Client: My target is an N-acetyltransferase from Enterobacterales. Where does my nanobody sit on it?

Target sequence: MKIVPYEPQHLLLIKPQPSQESLERTPERAAQLAQYESFTGLIGDRVVAIGGLVELNPIRAYLYLIVTDDIQHQWIQLYRVARRLIGLALNDYIRLETLSAFPEADRWLELIGFQFEGVMRRAGPDGCDAKMYSIVRVDDAVHTISQQ

Starting nanobody: QVQLVESGGGLVQPGGSLRLSCAASGSTSGINIRGWYRQAPGKQRELVAHIYSLGLTKYADSVKGRFTISRDNAKNTVYLQMNSLKPEDTAVYYCNEKRGKFYFGLGGGRDATESWGQGTQVTVSS

Co-folded model of the target and the binder:
């Protein structure tokens, strides 16, 4: 898998895995993703992953990831990219978060450093429950106080 | 508010080289896309190169193999090394920064911020 900068046509071409088929893939959304720190994974000319980071507020960021069924043999390279993004983001953000709506992602999210926080009832794209995962930077004095 | 300042422009002979610098100040931390655009007289502004926080790069076809974008995060500075310059590279070069934001809530706020430098002239005289 080759990692390249995201281009709007990549969102229009990706065939997401079944649990992500309901994701909006319009030209307007494709242009919006180009405003984020976004990457695309390619096998040859085929788009197999799109992901990146989105700022939610000055101290929180969201990791998003869209994958195809072809990603099954590319998890190690996707892990390396995700770990690098996480490292960069934790210089500037206290909290990184992501939602998981399918069990296959849970173990991979834990391997890249995310911790399960709880179930968000009916927060998934088709009204299913979603799992909140996060990484919180522990060297912040505010969070040190709250850990009592 | 990010402030961007370009430097390193000037007059150069065809086949020569220049290195442009873009120093950023203000709220420069976080995930962002830094880049260079250029505008020749009577033409639209065009992308020259982008550099991402991951270190990925993107180039216009007209400059591939001749121009190299790089960044020094410690100095908050992005560079454009321009080699094998041609008269058609003559333009005002602008650096920019893009930050994509998405605030979850009613109305689905989708703020994207773009900051631009004042530009630096590059002239390649035959």
């Amino acid at each position: 898998m080759k990692i390249v900068p995201y281009e709007p046509q990549h969102l229009l071409l990706i065939k997401p895995q079944p649990s992500q088929e309901s994701l909006e893939r319009t030209p307007e959304r494709a242009a919006q993703l180009a405003q984020y720190e976004s990457f695309t994974g390619l096998i040859g000319d085929r788009v197999v992953a799109i992901g990146g980071l989105v700022e939610l507020n000055p101290i929180r960021a969201y990791l998003y990831l869209i994958v195809t069924d072809d990603i099954q043999h590319q998890w190690i390279q996707l892990y390396r990219v995700a770990r690098r993004l996480i490292g960069l983001a934790l210089n500037d953000y206290i909290r990184l978060e992501t939602l998981s709506a399918f069990p296959e992602a849970d173990r991979w999210l834990e391997l890249i450093g995310f911790q399960f926080e709880g179930v968000m009832r009916r927060a998934g794209p088709d009204g299913c429950d979603a799992k909140m995962y996060s990484i919180v930077r522990v060297d912040d004095a505010v969070h040190t106080i709250s850990q009592q | 508010q990010v402030q961007l300042v370009e430097s390193g422009g000037g007059l150069v002979q065809p086949g020569g080289s220049l290195r442009l610098s873009c120093a950023a100040s203000g709220s420069t931390s976080g995930i962002n896309i830094r880049g260079w655009y250029r505008q020749a007289p009577g033409k639209q502004r065009e992308l020259v190169a982008h550099i991402y926080s991951l270190g990925l790069t993107k180039y216009a076809d007209s400059v591939k193999g001749r121009f190299t974008i790089s960044r020094d995060n410690a100095k908050n500075t992005v560079y454009l090394q321009m080699n094998s310059l041609k008269p058609e590279d003559t333009a005002v070069y602008y650096c920019n920064e893009k930050r994509g934001k998405f605030y979850f809530g009613l109305g689905g706020g989708r703020d994207a911020t773009e900051s631009w430098g004042q530009g630096t002239q590059v002239t390649v005289s035959s």

Consultant: It is modelled across helices, strands and loops. CDR1 lies near the target's D92 and Y93, CDR2 covers its P5, E37, R84 and L85, and CDR3 runs along its Q35 and E55. Numbering is sequential along each chain and follows no antibody scheme. All structures and binding effects here are computed estimates, untested by experiment.

Client: How does the first round go, with T57N and G100M in the nanobody?

Consultant: The pair underperforms the start in silico. T57 in CDR2 only grazes target P5, while G100 in CDR3 forms a backbone-to-backbone hydrogen bond with target Q35. The variant has no reliable placement. Methionine may crowd that close approach, but I cannot separate the substitutions.

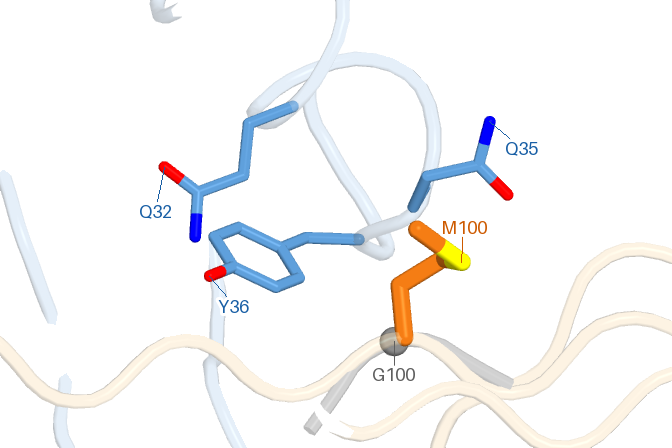
G100M is shown near target Q32, Q35 and Y36, with the old side chain gray, the new one orange and target residues blue. The close-ups each come from a single predicted structure, whose polar contacts are dashed; only those that persist from model to model count as bonds in the text.

Client: What about I31L in CDR1?

Consultant: It is predicted to be damaging. I31 rests against target E37, L53 and Y93, and with leucine the binding mode becomes uncertain. Both are hydrophobic and equal in size, so branching may matter in these surroundings.

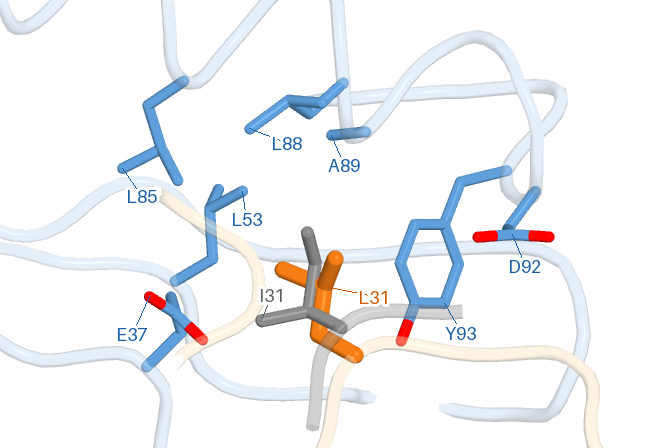
I31L is shown with target residues including E37, L53 and Y93.

Client: And L54R with G55A in CDR2?

Consultant: They underperform badly in silico. L54 lies against target R84 and L85, and its backbone hydrogen-bonds to E37 and R84. Binder G55 just brushes R84. No dependable complex emerges, plausibly because arginine brings positive charge beside R84, though losing glycine's flexibility could also contribute.

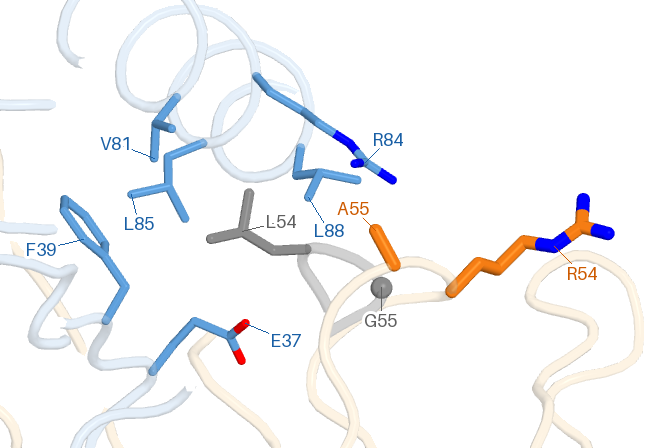
L54R and G55A are overlaid on the earlier pose near target E37, R84 and L85.

Client: What happens with S53D and L54I?

Consultant: The predicted damage is large. Both original residues hydrogen-bond through their backbones to target E37, and the variant cannot be placed with confidence. Aspartate may repel E37, or isoleucine's branching near the backbone may fit poorly against the target's R84 and L85.

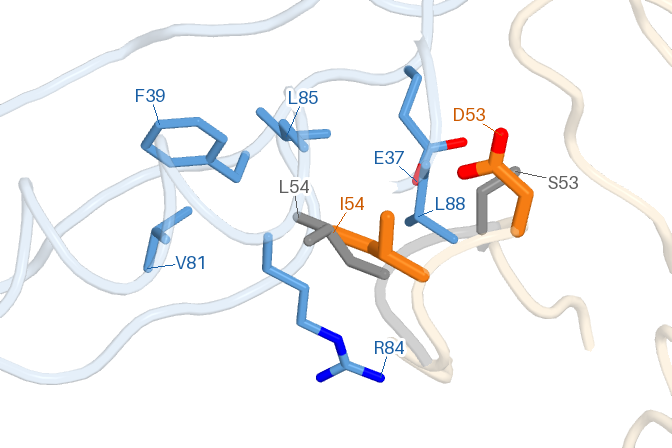
S53D and L54I are overlaid on the earlier pose near target E37, R84 and L85.

Client: How does Y52H fare in the same loop?

Consultant: It underperforms in silico. Y52 leans on target P5 and E37, and the smaller, more polar histidine may cover the proline less well. Its own contacts are too uncertain to describe.

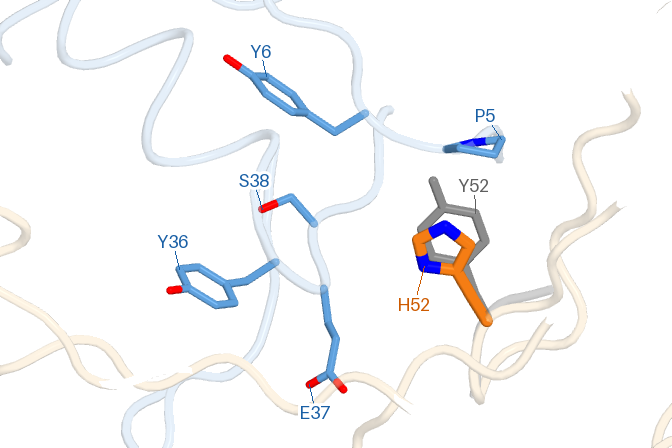
Y52H is shown near target P5, Y36 and E37.

Client: What about the nanobody's L56F and R110K?

Consultant: Together they are predicted to be damaging, so the start remains the running best. Binder L56 in CDR2 covers target I3, V4 and P5. R110 in CDR3 hydrogen-bonds to target Q32 but sits near the target's positive R29. Phenylalanine adds bulk and lysine keeps the like charge, but without a trustworthy pose the cause stays open.

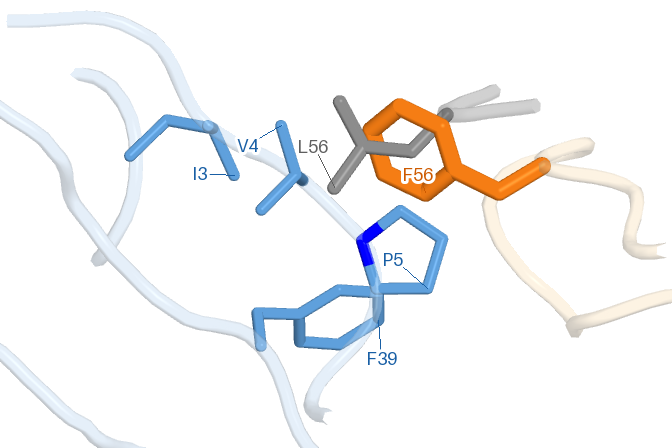
Binder L56F is shown with target I3, V4, P5 and F39.

Client: And K101R in CDR3?

Consultant: This is predicted to be advantageous and becomes the running best. Arginine keeps lysine's packing and salt bridge with target E55. Its broad, flat charged group may meet the glutamate more comfortably, though the unchanged contacts do not explain the gain.

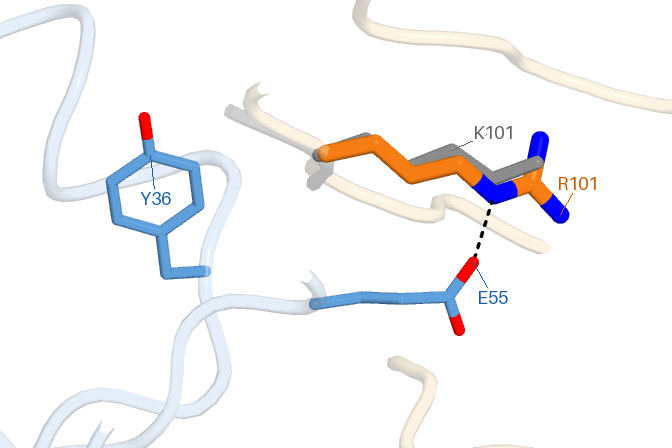
K101R is shown with target Y36 and E55.

Client: What do G100E and F102Y do on that background?

Consultant: They are predicted to be severely damaging. G100 and F102 pair their backbones with those of target Q35 and E55 respectively, and the variant finds no convincing pose. Adding a side chain at 100 may disturb that pairing, but the tyrosine could share the blame.

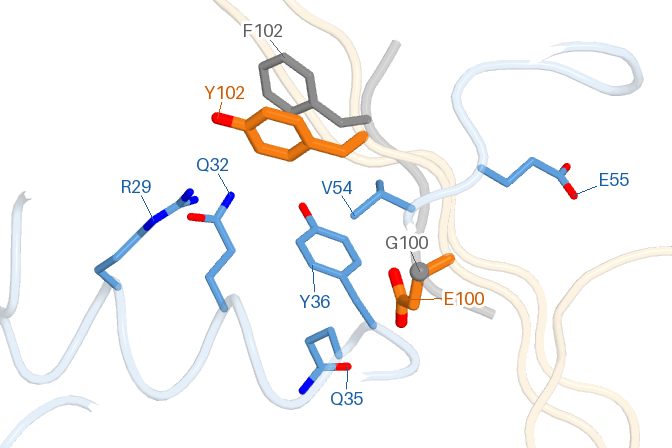
G100E and F102Y are shown near target Q35, Y36 and E55.

Client: How about S53H with Y103S?

Consultant: That round underperforms in silico. H53 keeps the backbone bond to target E37. In CDR3, Y103 hydrogen-bonds to target E55 and touches target L56 and N57, whereas serine makes no lasting contact. Binder I31 also loses contact with target L88. Either substitution could be responsible.

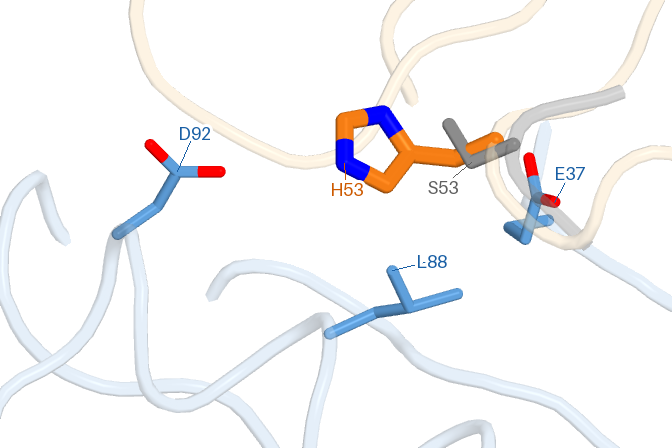
S53H is shown with target E37, L88 and D92.

Client: And S29Y, S53A, L54F and G100S together?

Consultant: They underperform by a wide margin in silico. In the running best, S29 skims target D92, S53 and G100 make their backbone bonds, and L54 nestles among target F39, V81, R84 and L85. The variant's placement is unreliable. Phenylalanine might overfill the leucine's space, but no single cause is isolated.

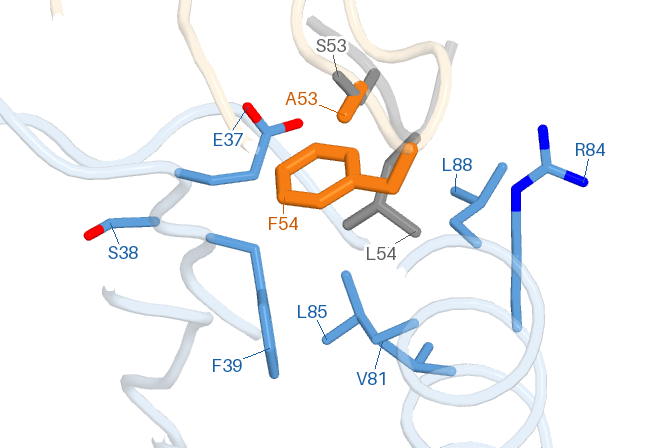
L54F and S53A are overlaid on the earlier pose near target E37, F39, R84 and L85.

Client: What comes of K98R and Y103W in CDR3?

Consultant: The pair outperforms the running best in silico, and both carry forward. K98 hardly reaches target Q35, while arginine packs against it and forms a hydrogen bond. W103 keeps the tyrosine's contacts and extends its larger ring to target P58. Binder I31 also gains target A89. The benefit could come from either substitution.

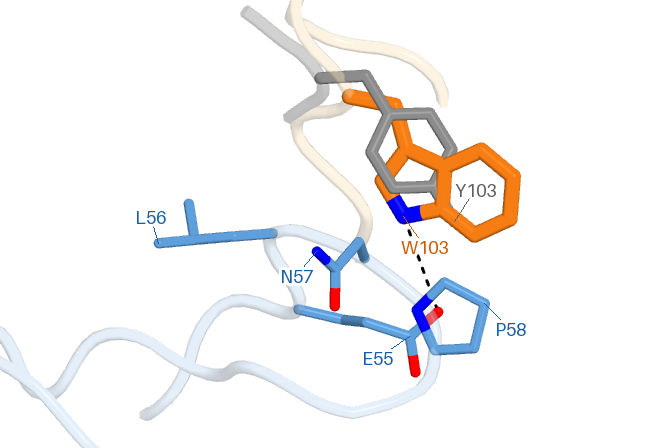
Y103W is shown with target E55, L56, N57 and P58.

Client: What about I31L, S53Y, F104M and R110F?

Consultant: The set is predicted to be advantageous, and all four join the running best. Y53 keeps its backbone bond to target E37 and now packs against E37, L85, L88, A89 and D92, hydrogen-bonding to D92 and the L88 backbone. A ring with a polar tip seems suited to this largely hydrophobic helix face with an acidic edge.

L31 trades target L88 and A89 for E55. In CDR3, M104 settles against target L56 and F110 spreads over target Q32, Q35 and Y36, where their predecessors make only glancing contact. Binder S29 and G30 let go of D92, and R98 loses its hydrogen bond to Q35. Since I31L underperforms alone, it may fit better beside Y53 or simply be outweighed by the others.

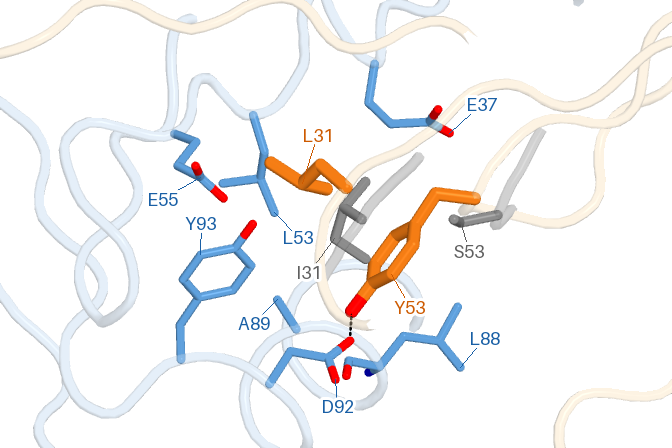
I31L and S53Y are shown near target E37, L53, L88, D92 and Y93.

Client: How does L31R compare?

Consultant: It is predicted to be strongly damaging. Leucine contacts target E37, L53, E55 and Y93, with a backbone bond to Y93. Arginine instead lies against target L88 and forms a salt bridge with D92. Other contacts appear, including a bridge from binder R99 to target E55, but Y52's packing and L54's backbone bond with E37 disappear, as does Y53's bond to L88. The new charge pairs apparently cannot repay the disrupted fit.

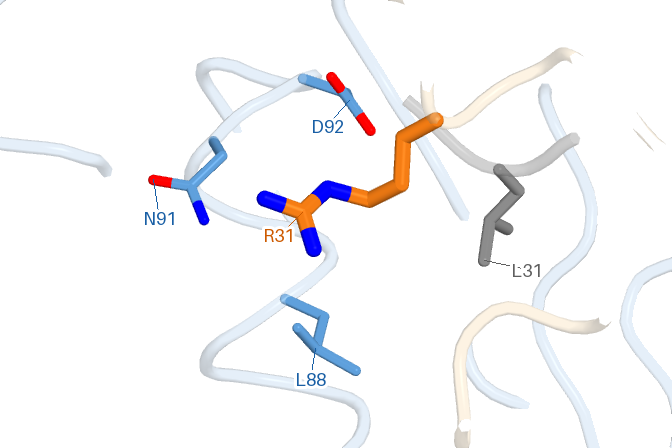
L31R is shown near target L88, N91 and D92, with the old binder overlaid on the new pose.

Client: And L54E?

Consultant: In silico it underperforms heavily. Leucine's packing against target R84 and L85 gives way to an uncertain pose. Although glutamate could in principle pair with R84, this spot seems to need hydrophobic contact with L85 and the arginine's hydrocarbon stem.

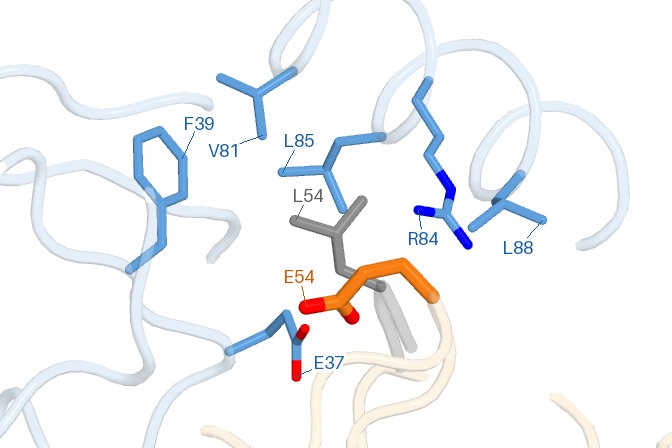
L54E is overlaid on the earlier pose near target E37, R84 and L85.

Client: What does R101H do?

Consultant: That substitution is predicted to be damaging, so arginine stays. Packing and a salt bridge with target E55 are replaced by a hydrogen bond. Histidine, shorter and mostly neutral, is probably a poorer partner for the glutamate.

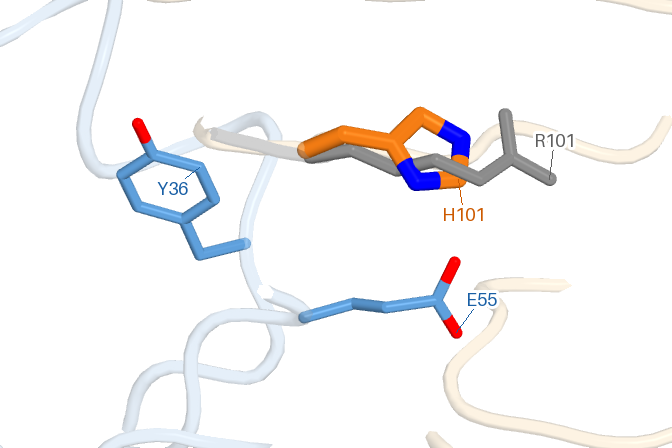
R101H is shown with target Y36 and E55.

Client: And W103N?

Consultant: It outperforms the running best in silico and is kept. By now tryptophan rests only on target N57, and asparagine scarcely touches target L56. Binder R101 also loses its salt bridge with E55. The contacts do not explain this gain, but a large ring at 103 appears dispensable here.

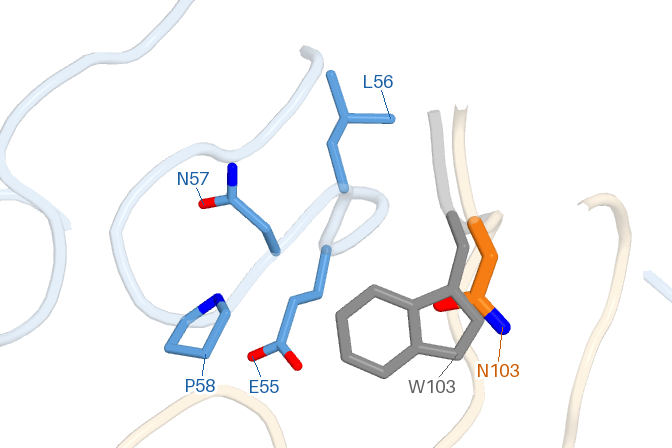
W103N is shown with target E55, L56, N57 and P58.

Client: Which design is best overall?

Consultant: The one carrying I31L, S53Y, K98R, K101R, Y103N, F104M and R110F. It far outperforms the start in silico, with a confidently modelled interface.

Its sequence is: QVQLVESGGGLVQPGGSLRLSCAASGSTSGLNIRGWYRQAPGKQRELVAHIYYLGLTKYADSVKGRFTISRDNAKNTVYLQMNSLKPEDTAVYYCNERRGRFNMGLGGGFDATESWGQGTQVTVSS

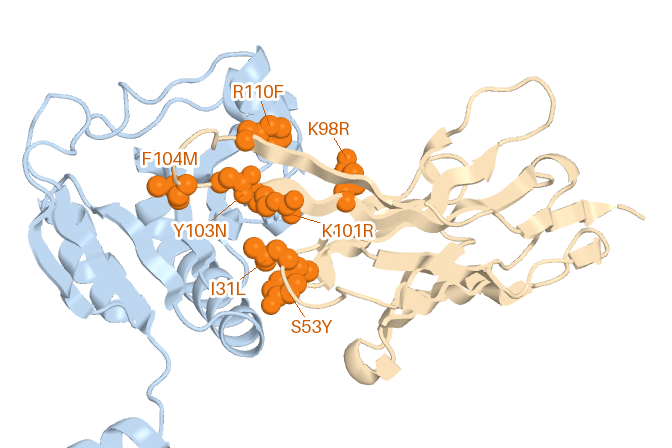
The whole final complex is shown with the target pale blue, the binder pale orange and side chains that differ from the start as orange spheres.

Client: So what does this target want from a binder?

Consultant: The predictions favor a hydrophobic and aromatic core secured by backbone hydrogen bonds. In CDR2, that means Y52 against target P5 and E37, L54 against target R84 and L85, and binder L56 over target I3 to P5. Tyrosine at 53 reaches the target's helix at L88 and D92, though its benefit is never isolated. Binder position 31 suits an aliphatic side chain against target L53 and Y93.

In CDR3, they favor keeping G100 and F102, whose backbones pair with target Q35 and E55, and arginine at 101 beside E55, even without a persistent salt bridge. Asparagine suffices at 103, while R98, M104 and F110 have support only in combinations.

They argue against arginine at 31, charge at 54, and histidine at 52 or 101. Every variant replacing L54 or G100 underperforms in silico, although only L54E appears alone. Preserving close packing and backbone bonds looks more promising than adding a charge just because an opposite one lies nearby.